Side-chain swaps in a nanobody against a tetratricopeptide repeat protein

The target is a tetratricopeptide repeat protein from Streptomyces mirabilis.

Target sequence: MEQLTETLGATHPSTLVCRTNLASDHYALGDTAGALSLDTETLRGFREVFDADHPSTLACAANLAMDLRAVGRVEEAEALRSDTRNRLLRTLGSGHPAVGEAADRDHRADCDIDPMPL

Starting nanobody, numbered sequentially along the chain: QVQLVETGGGLVQAGGSLRLSCAASGRTISSYTMAWFRQAPGTEREFVALITSDGSTNYADSVKGRFVISRDNDKNMAYLQMNSLKSEDTAIYYCGADRFSGIFYGRIPELYDYWGQGTQVTVSS

Here is the predicted structure of the unmutated complex.
């Protein structure tokens, strides 16, 4: 993580995707406070690179909602999750997989940005 | 860099009113979401109200109908009018500024860029 940040910058899309994966690893290991911290920083970065309604920003917001729930901030978590799902629905439509994934409280989203096509 | 200073706190009897002010300096806040949060002893910082750059407002259910948030971009100020105060409103009130205007993100204190030092509001019964 530090090495990628030094090479590409804190708000480069590849850095943001890598931090998203790191936060999900922390979450899976039970470090929900660490996951919350990483996802908060990452969401700030996505809001700088993309707008608030961009699907990648919203995917990160969905993960942050899971972190908030895991640390006991249930009202904040439910408000953010519901609002994120509603924004995904308006942006992508009811048939898009990201809308269904955002409704699943147990689903960690991979941010679906591809910062560079391979 | 934005500096925020809250004023207007104090002791008030239940049913009374107070008006809090948040003075911003360093940059204009016209493009920012401004918000009030509060924290009572032994609790987490709790959302109270926000106002976006375009004037849209959002309130915690516990204060709807009693509190009114407003802004004056010419004076670089945000305000919280608190009416019909209750003892459960006793807390330190903090003004926050978020450069990314948005109702949904504005309820999450970790996403705010700038905070004031807080002003105490005490509601006696």
């Amino acid at each position: 993580m530090e090495q990628l940040t030094e090479t590409l910058g804190a708000t480069h899309p590849s850095t943001l995707v890598c931090r998203t994966n790191l936060a999900s690893d922390h979450y899976a290991l039970g470090d929900t406070a660490g996951a919350l911290s990483l996802d908060t920083e990452t969401l700030r970065g996505f809001r700088e690179v993309f707008d608030a309604d961009h699907p990648s920003t919203l995917a990160c917001a969905a993960n942050l909602a899971m972190d908030l729930r895991a640390v006991g901030r249930v009202e904040e978590a439910e408000a953010l999750r519901s609002d994120t799902r509603n924004r995904l629905l308006r942006t992508l439509g009811s048939g898009h997989p990201a809308v269904g994934e955002a409704a699943d409280r147990d689903h960690r989203a991979d941010c679906d940005i591809d910062p560079m096509p391979l | 860099q934005v500096q925020l200073v809250e004023t207007g706190g104090g002791l008030v009897q239940a049913g009374g009113s107070l008006r809090l002010s948040c003075a911003a300096s360093g940059r204009t806040i016209s493009s920012y979401t401004m918000a009030w949060f509060r924290q009572a002893p032994g609790t987490e910082r709790e959302f109270v109200a926000l106002i976006t750059s375009d004037g849209s407002t959002n309130y915690a259910d516990s204060v709807k109908g009693r509190f009114v948030i407003s802004r004056d971009n010419d004076k670089n100020m945000a305000y919280l009018q608190m009416n019909s105060l209750k003892s459960e409103d006793t807390a330190i009130y903090y003004c926050g500024a978020d450069r990314f205007s948005g109702i949904f993100y504005g309820r999450i204190p970790e996403l705010y860029d700038y905070w004031g030092q807080g002003t105490q509001v005490t509601v006696s019964s």

All structures and binding outcomes here are computer predictions, not measurements.

Mutant 1. What do D98N and L111I do in the nanobody's CDR3 loop? Prediction: the mutant is a much poorer predicted binder than the starting design. Originally, Asp98 forms a salt bridge with the target's Arg47 and Leu111 rests on its Leu43. With the charge removed and the leucine reshaped, no reliable binding pose emerges, and either swap could be responsible.

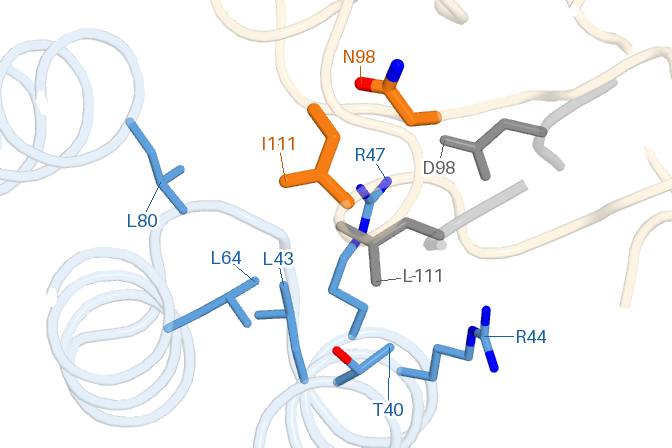
L111I and D98N near target Leu43 and Arg47, with old side chains in gray, new ones in orange and target residues in blue. Each close-up shows one of several predicted models, with close polar atoms joined by dashes; the discussion ignores those that don't recur across predictions.

Mutant 2. How does the starting design fare with G102E and P109K, also in CDR3? Prediction: it becomes a better predicted binder, making this the current lead. Gly102 has no consistent contact, whereas Glu102 pairs with the target's Arg47 and touches its Ala52. Lys109 replaces a marginal proline contact with a positive charge near target Arg73, which would ordinarily repel it. Neither swap can claim the gain alone.

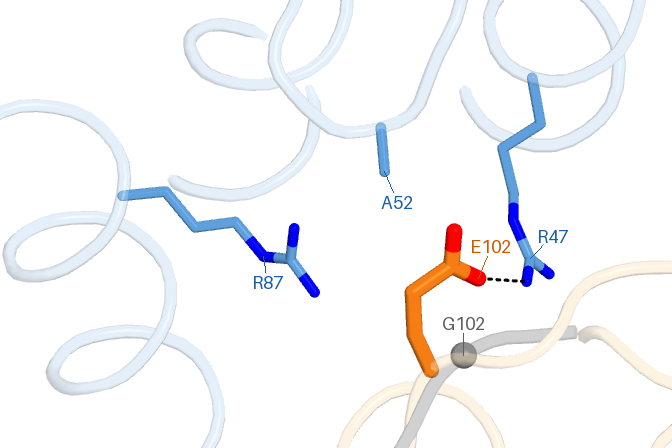
G102E beside target Arg47, Ala52 and Arg87.

Mutant 3. What happens with F100L and Y112S? Prediction: this is a far poorer predicted binder than the current lead. The lead's Phe100 lies against the target's Arg47 and Glu48, while Tyr112 only grazes its Arg44. With both rings gone, the nanobody finds no convincing pose, and the contacts cannot say which loss matters.

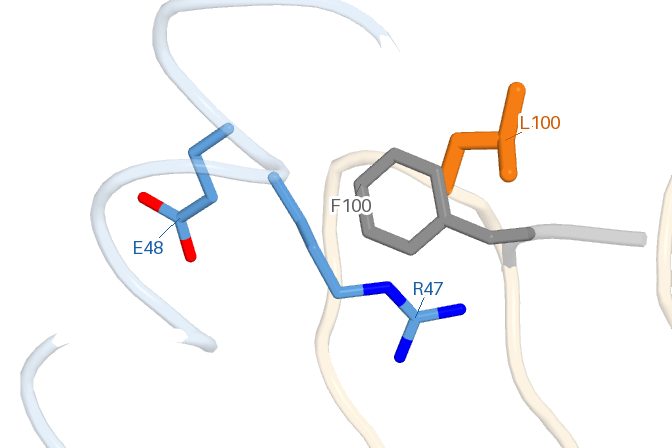
F100L near target Arg47 and Glu48, with the mutant overlaid on the earlier design's pose.

Mutant 4. And if the swaps are F100I and L111V? Prediction: again, a much poorer predicted binder. Both new side chains branch close to the backbone, which may hinder the packing of position 100 on target Arg47 and Glu48, or of position 111 on target Leu43. Without a dependable pose, that remains conjecture.

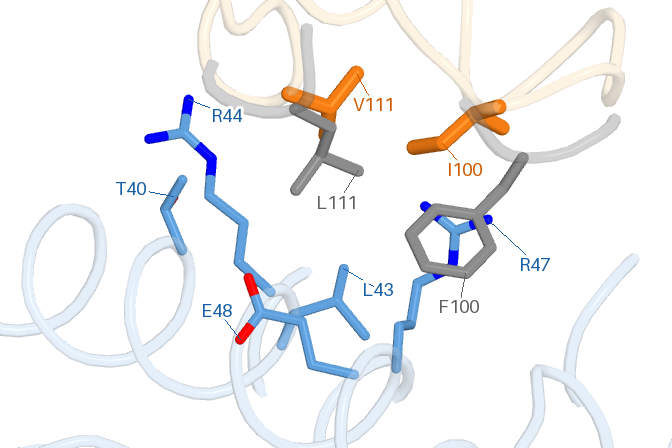
L111V and F100I with target Leu43, Arg47 and Glu48.

Mutant 5. What does F100Y do alone? Prediction: it is about as good a predicted binder as the current lead, which stays. Tyr100 still lies on the target's Arg47, though no longer on Glu48, and nearby contacts shuffle. The added hydroxyl seems tolerated but brings no advantage.

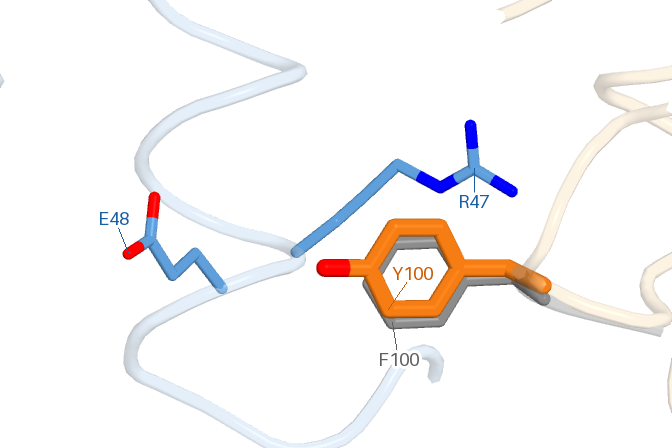
F100Y beside target Arg47 and Glu48.

Mutant 6. Where do R99K and R107L take the design? Prediction: to a better predicted binder, and both swaps are carried forward. Lys99 keeps the packing and salt bridge that arginine makes with the target's Glu48. Leu107 only brushes target Glu76, as its predecessor does, and now Ala79 too. These small contact changes do not explain the gain.

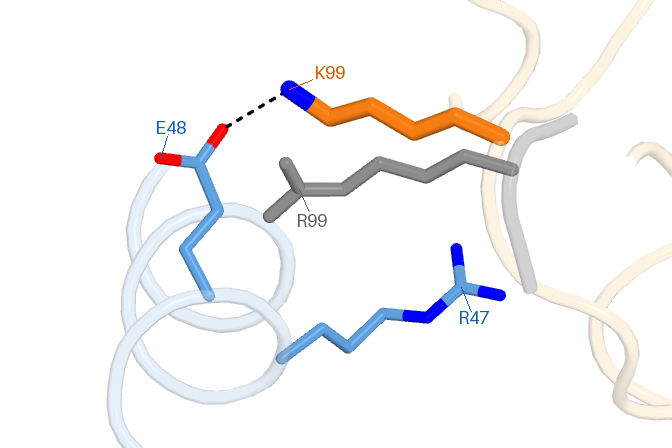
R99K beside target Arg47 and Glu48.

Mutant 7. What is the effect of F104A? Prediction: the mutant is a better predicted binder and becomes the current lead. Phe104 packs on the target's Asp83, while alanine nestles against both Ala79 and Asp83. The nanobody's Leu111 also gains target Thr40 and Arg44, although Tyr105 and Tyr112 each lose a contact. A small side chain may let CDR3 settle more comfortably against the helices.

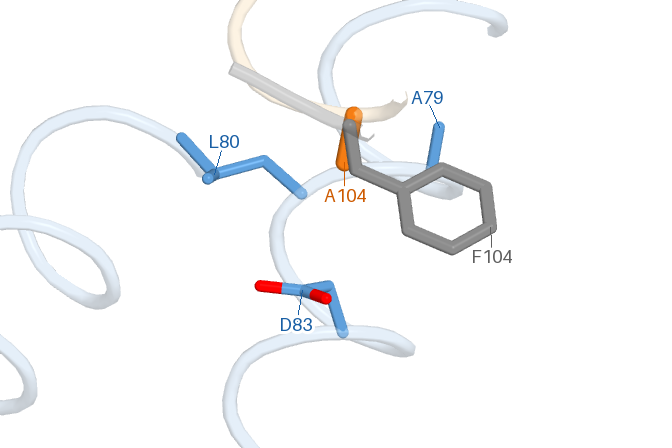
F104A next to target Ala79, Leu80 and Asp83.

Mutant 8. How about Y105I? Prediction: a poorer predicted binder results. Tyr105 spans the target's Arg47 and Leu80, but isoleucine hardly reaches either, and the nanobody's Phe100 slips off target Glu48. A long, flat ring probably suits this gap because it can lie against both an arginine and a leucine.

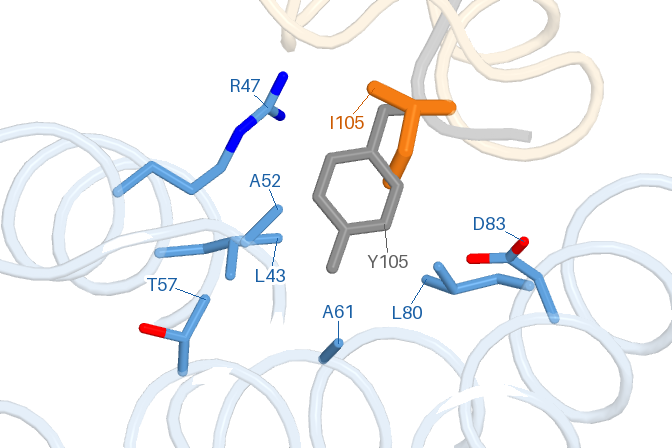
Y105I among target residues including Leu43, Arg47 and Leu80.

Mutant 9. What comes of pairing F100D with E110W? Prediction: the pair makes a much poorer predicted binder. In the current lead, Phe100 covers target Arg47 and Glu48 and hydrogen-bonds to Arg47 through the backbone, while Glu110 touches target Thr40 and pairs with Arg73. The mutant has no credible pose. Placing an acid near Glu48 could hurt, as could trading a salt bridge for a bulky ring.

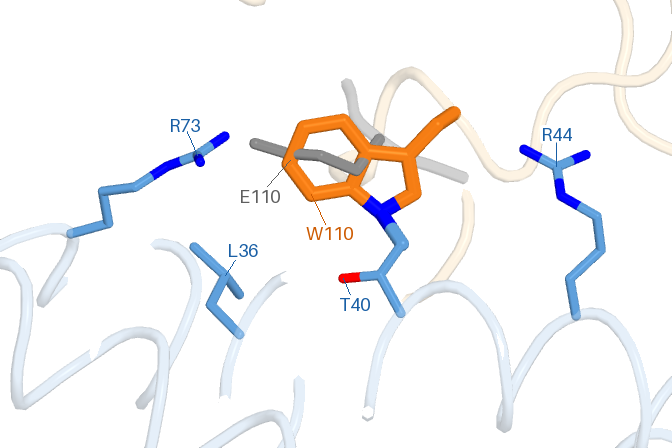
E110W with target Leu36, Thr40, Arg44 and Arg73.

Mutant 10. How do E102S and L107W perform together? Prediction: they give a poorer predicted binder. Ser102 gives up the salt bridge to target Arg47 and only skims Asp83 and Arg87. Trp107 presses on target Glu75 and Glu76, where leucine makes little contact, while the nanobody's Leu111 loses target Thr40 and Arg44. The large ring may be shifting the loop, though this pair cannot establish that.

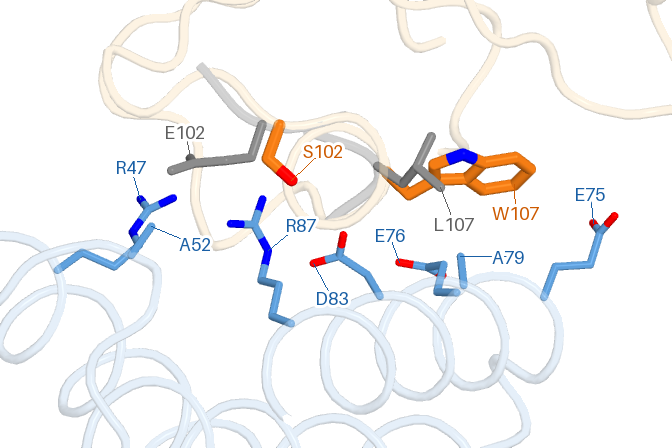
E102S and L107W with target residues including Arg47, Glu75 and Glu76.

Mutant 11. What does I108F do? Prediction: it yields a far poorer predicted binder. Ile108 sits on the target's Leu68 and Leu80. Phenylalanine keeps Leu68 and reaches Thr40, Leu64 and Arg73, but leaves Leu80. Meanwhile, the nanobody's Asp98 and Lys99 lose their salt bridges. The ring seems too large to fit this hydrophobic patch without displacing the rest of CDR3.

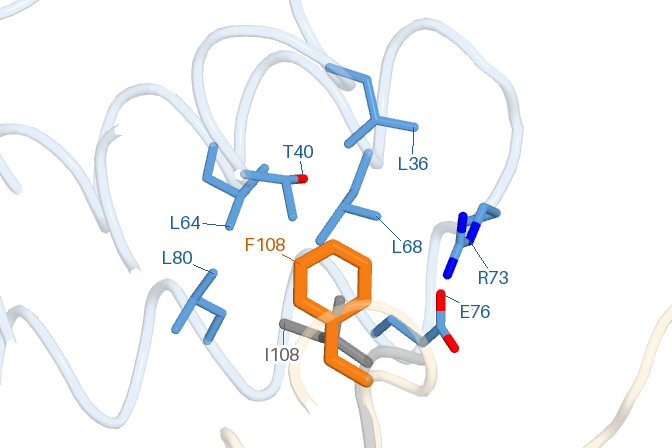
I108F among target Thr40, Leu64, Leu68, Arg73 and Leu80.

Mutant 12. What about two tyrosines, A104Y and L107Y? Prediction: this mutant is a poorer predicted binder than the current lead. Tyr104 trades alanine's contact with target Ala79 for packing on Arg87 and a hydrogen bond to Arg90, while keeping Asp83. Tyr107, like leucine, stays at the fringe. The result fits a preference for a small residue at 104, although both swaps may contribute.

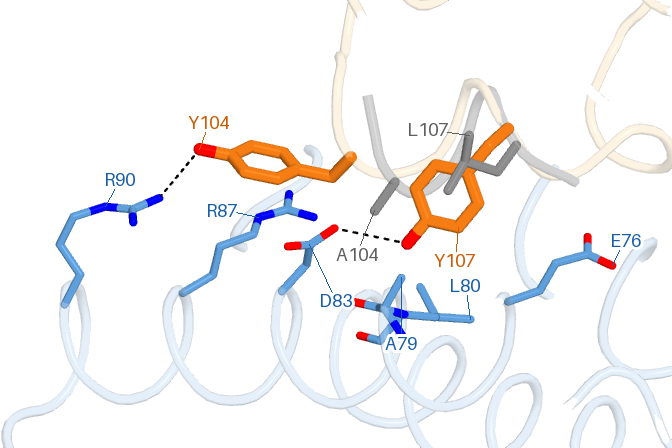
A104Y and L107Y near target Glu76, Ala79, Asp83, Arg87 and Arg90.

Mutant 13. What does E102S do by itself? Prediction: it is neither a better nor a poorer predicted binder, so the current lead stands. Position 102 again loses its salt bridge to target Arg47, but the nanobody's Lys99 picks up contacts with that arginine. The bridge appears dispensable, which points to L107W, alone or in combination, as the problem in mutant 10.

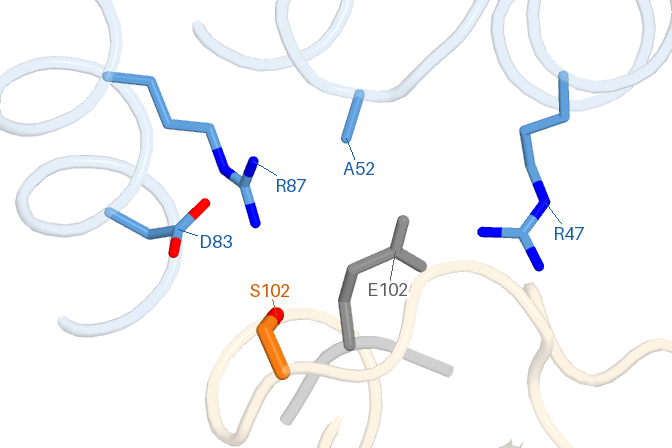
E102S with target Arg47, Ala52, Asp83 and Arg87.

Mutant 14. How does the design respond to D98L and Y112L? Prediction: it remains a comparable predicted binder, and the current lead is kept. Leu98 loses aspartate's salt bridge to target Arg47 and makes no lasting contact. Positions 110, 111 and 112 gain backbone hydrogen bonds to target Arg44, which may compensate. Since the charge at 98 can go here, suspicion in mutant 1 shifts toward L111I.

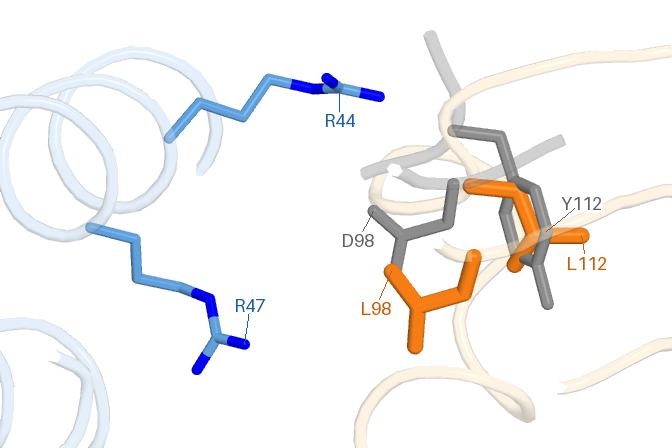
Y112L and D98L near target Arg44 and Arg47.

Mutant 15. What happens with L111K? Prediction: the mutant is a much poorer predicted binder. Leu111 fits against Thr40, Leu43 and Arg44 on a target helix, whereas the lysine version has no trustworthy pose. Lysine would bring a positive charge to a hydrophobic contact bordered by arginines, a likely mismatch.

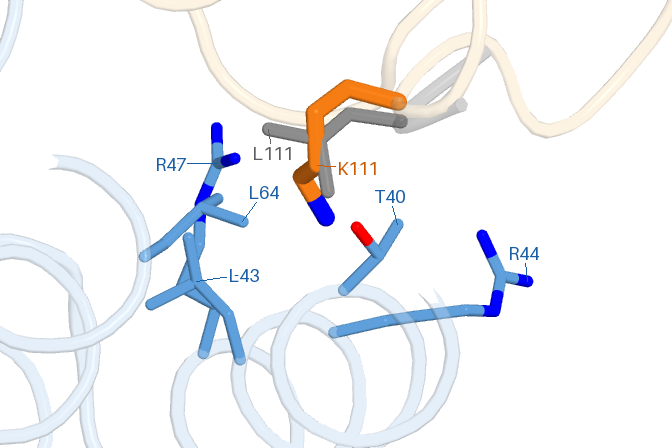
L111K beside target Thr40, Leu43, Arg44 and Arg47.

Mutant 16. What do F100L and D113E do together? Prediction: they make a roughly equivalent predicted binder, leaving the current lead in place. Leu100 retains only a glancing contact with target Arg47, and Glu113 loses aspartate's salt bridge to target Arg44. The nanobody's bridges from 98 and 99 also disappear, so the contacts do not explain the tie. Mutant 3 may therefore owe its result to Y112S or to its different background.

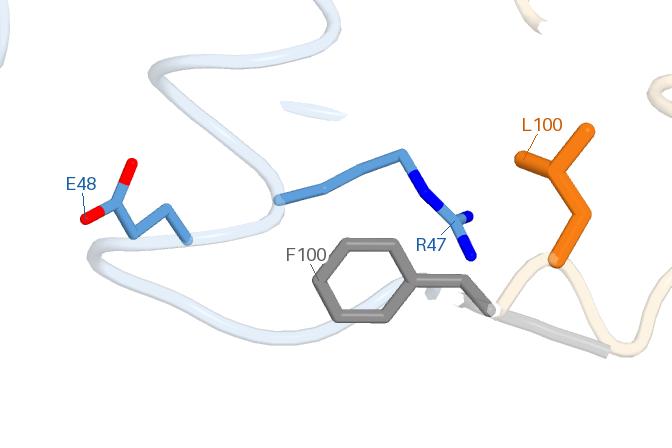
F100L beside target Arg47 and Glu48.

Mutant 17. How do two leucines, A104L and I108L, fare? Prediction: they produce a far poorer predicted binder. Leu104 adds target Leu80 to alanine's contacts, while Leu108 leaves target Leu68 and Leu80 for Glu76. The nanobody's Leu111 also loses target Thr40 and Arg44. Bulk at 104, altered branching at 108, or both may unseat the hydrophobic packing.

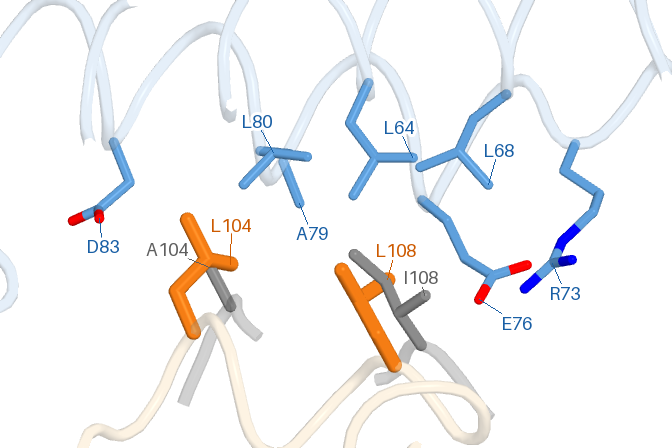
I108L and A104L near target Leu68, Glu76, Ala79, Leu80 and Asp83.

Mutant 18. What follows from S101E and I108N? Prediction: this is a much poorer predicted binder. Glu101, like serine, scarcely meets target Arg47. Asn108 hydrogen-bonds to target Arg73 but gives up isoleucine's packing on Leu68 and Leu80. That lost hydrophobic contact is the likelier cause, though the swaps are not separated.

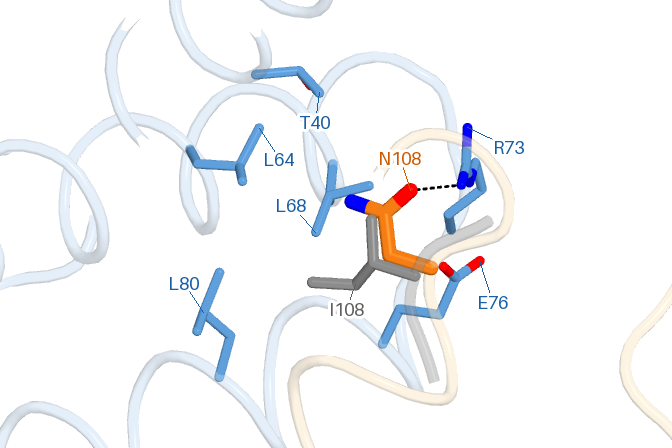
I108N near target Leu68, Arg73 and Leu80.

The best design overall is mutant 7, which carries R99K, G102E, F104A, R107L and P109K. It is a far better predicted binder than the start, with moderate confidence in its modelled interface.

Final sequence: QVQLVETGGGLVQAGGSLRLSCAASGRTISSYTMAWFRQAPGTEREFVALITSDGSTNYADSVKGRFVISRDNDKNMAYLQMNSLKSEDTAIYYCGADKFSEIAYGLIKELYDYWGQGTQVTVSS

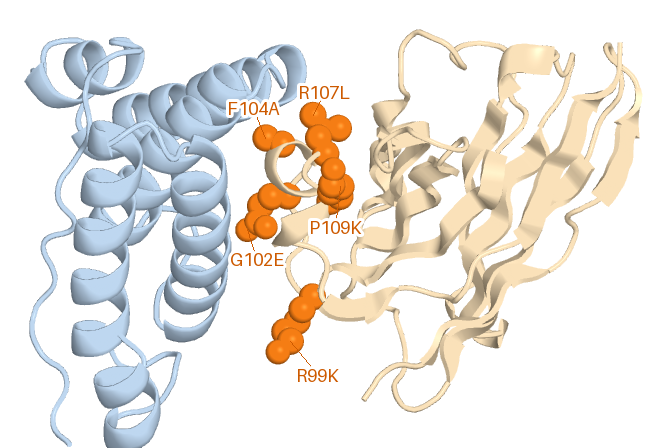
The final complex, with the target in pale blue, the nanobody in pale orange and side chains that differ from the start as orange spheres.

For this target, the predictions favor a CDR3 that fits closely against the helices. Keep the nanobody's Ile108 on target Leu68 and Leu80, Leu111 on target Thr40, Leu43 and Arg44, and the Tyr105 ring across target Arg47 and Leu80. Position 104 does best as a small alanine against target Ala79 and Asp83. At 100, phenylalanine or tyrosine suits target Arg47, and leucine is tolerated in one combination.

Complementary charges surround this packing: the nanobody's Asp98 and Glu102 meet target Arg47, Lys99 meets Glu48, Glu110 meets Arg73, and Asp113 meets Arg44. Several of these bridges can be lost with little predicted cost, so shape appears to matter more. The predictions argue against a positive charge at 111, a ring at 108 and an isoleucine at 105, and more tentatively against a polar residue at 108 or extra bulk at 104 and 107.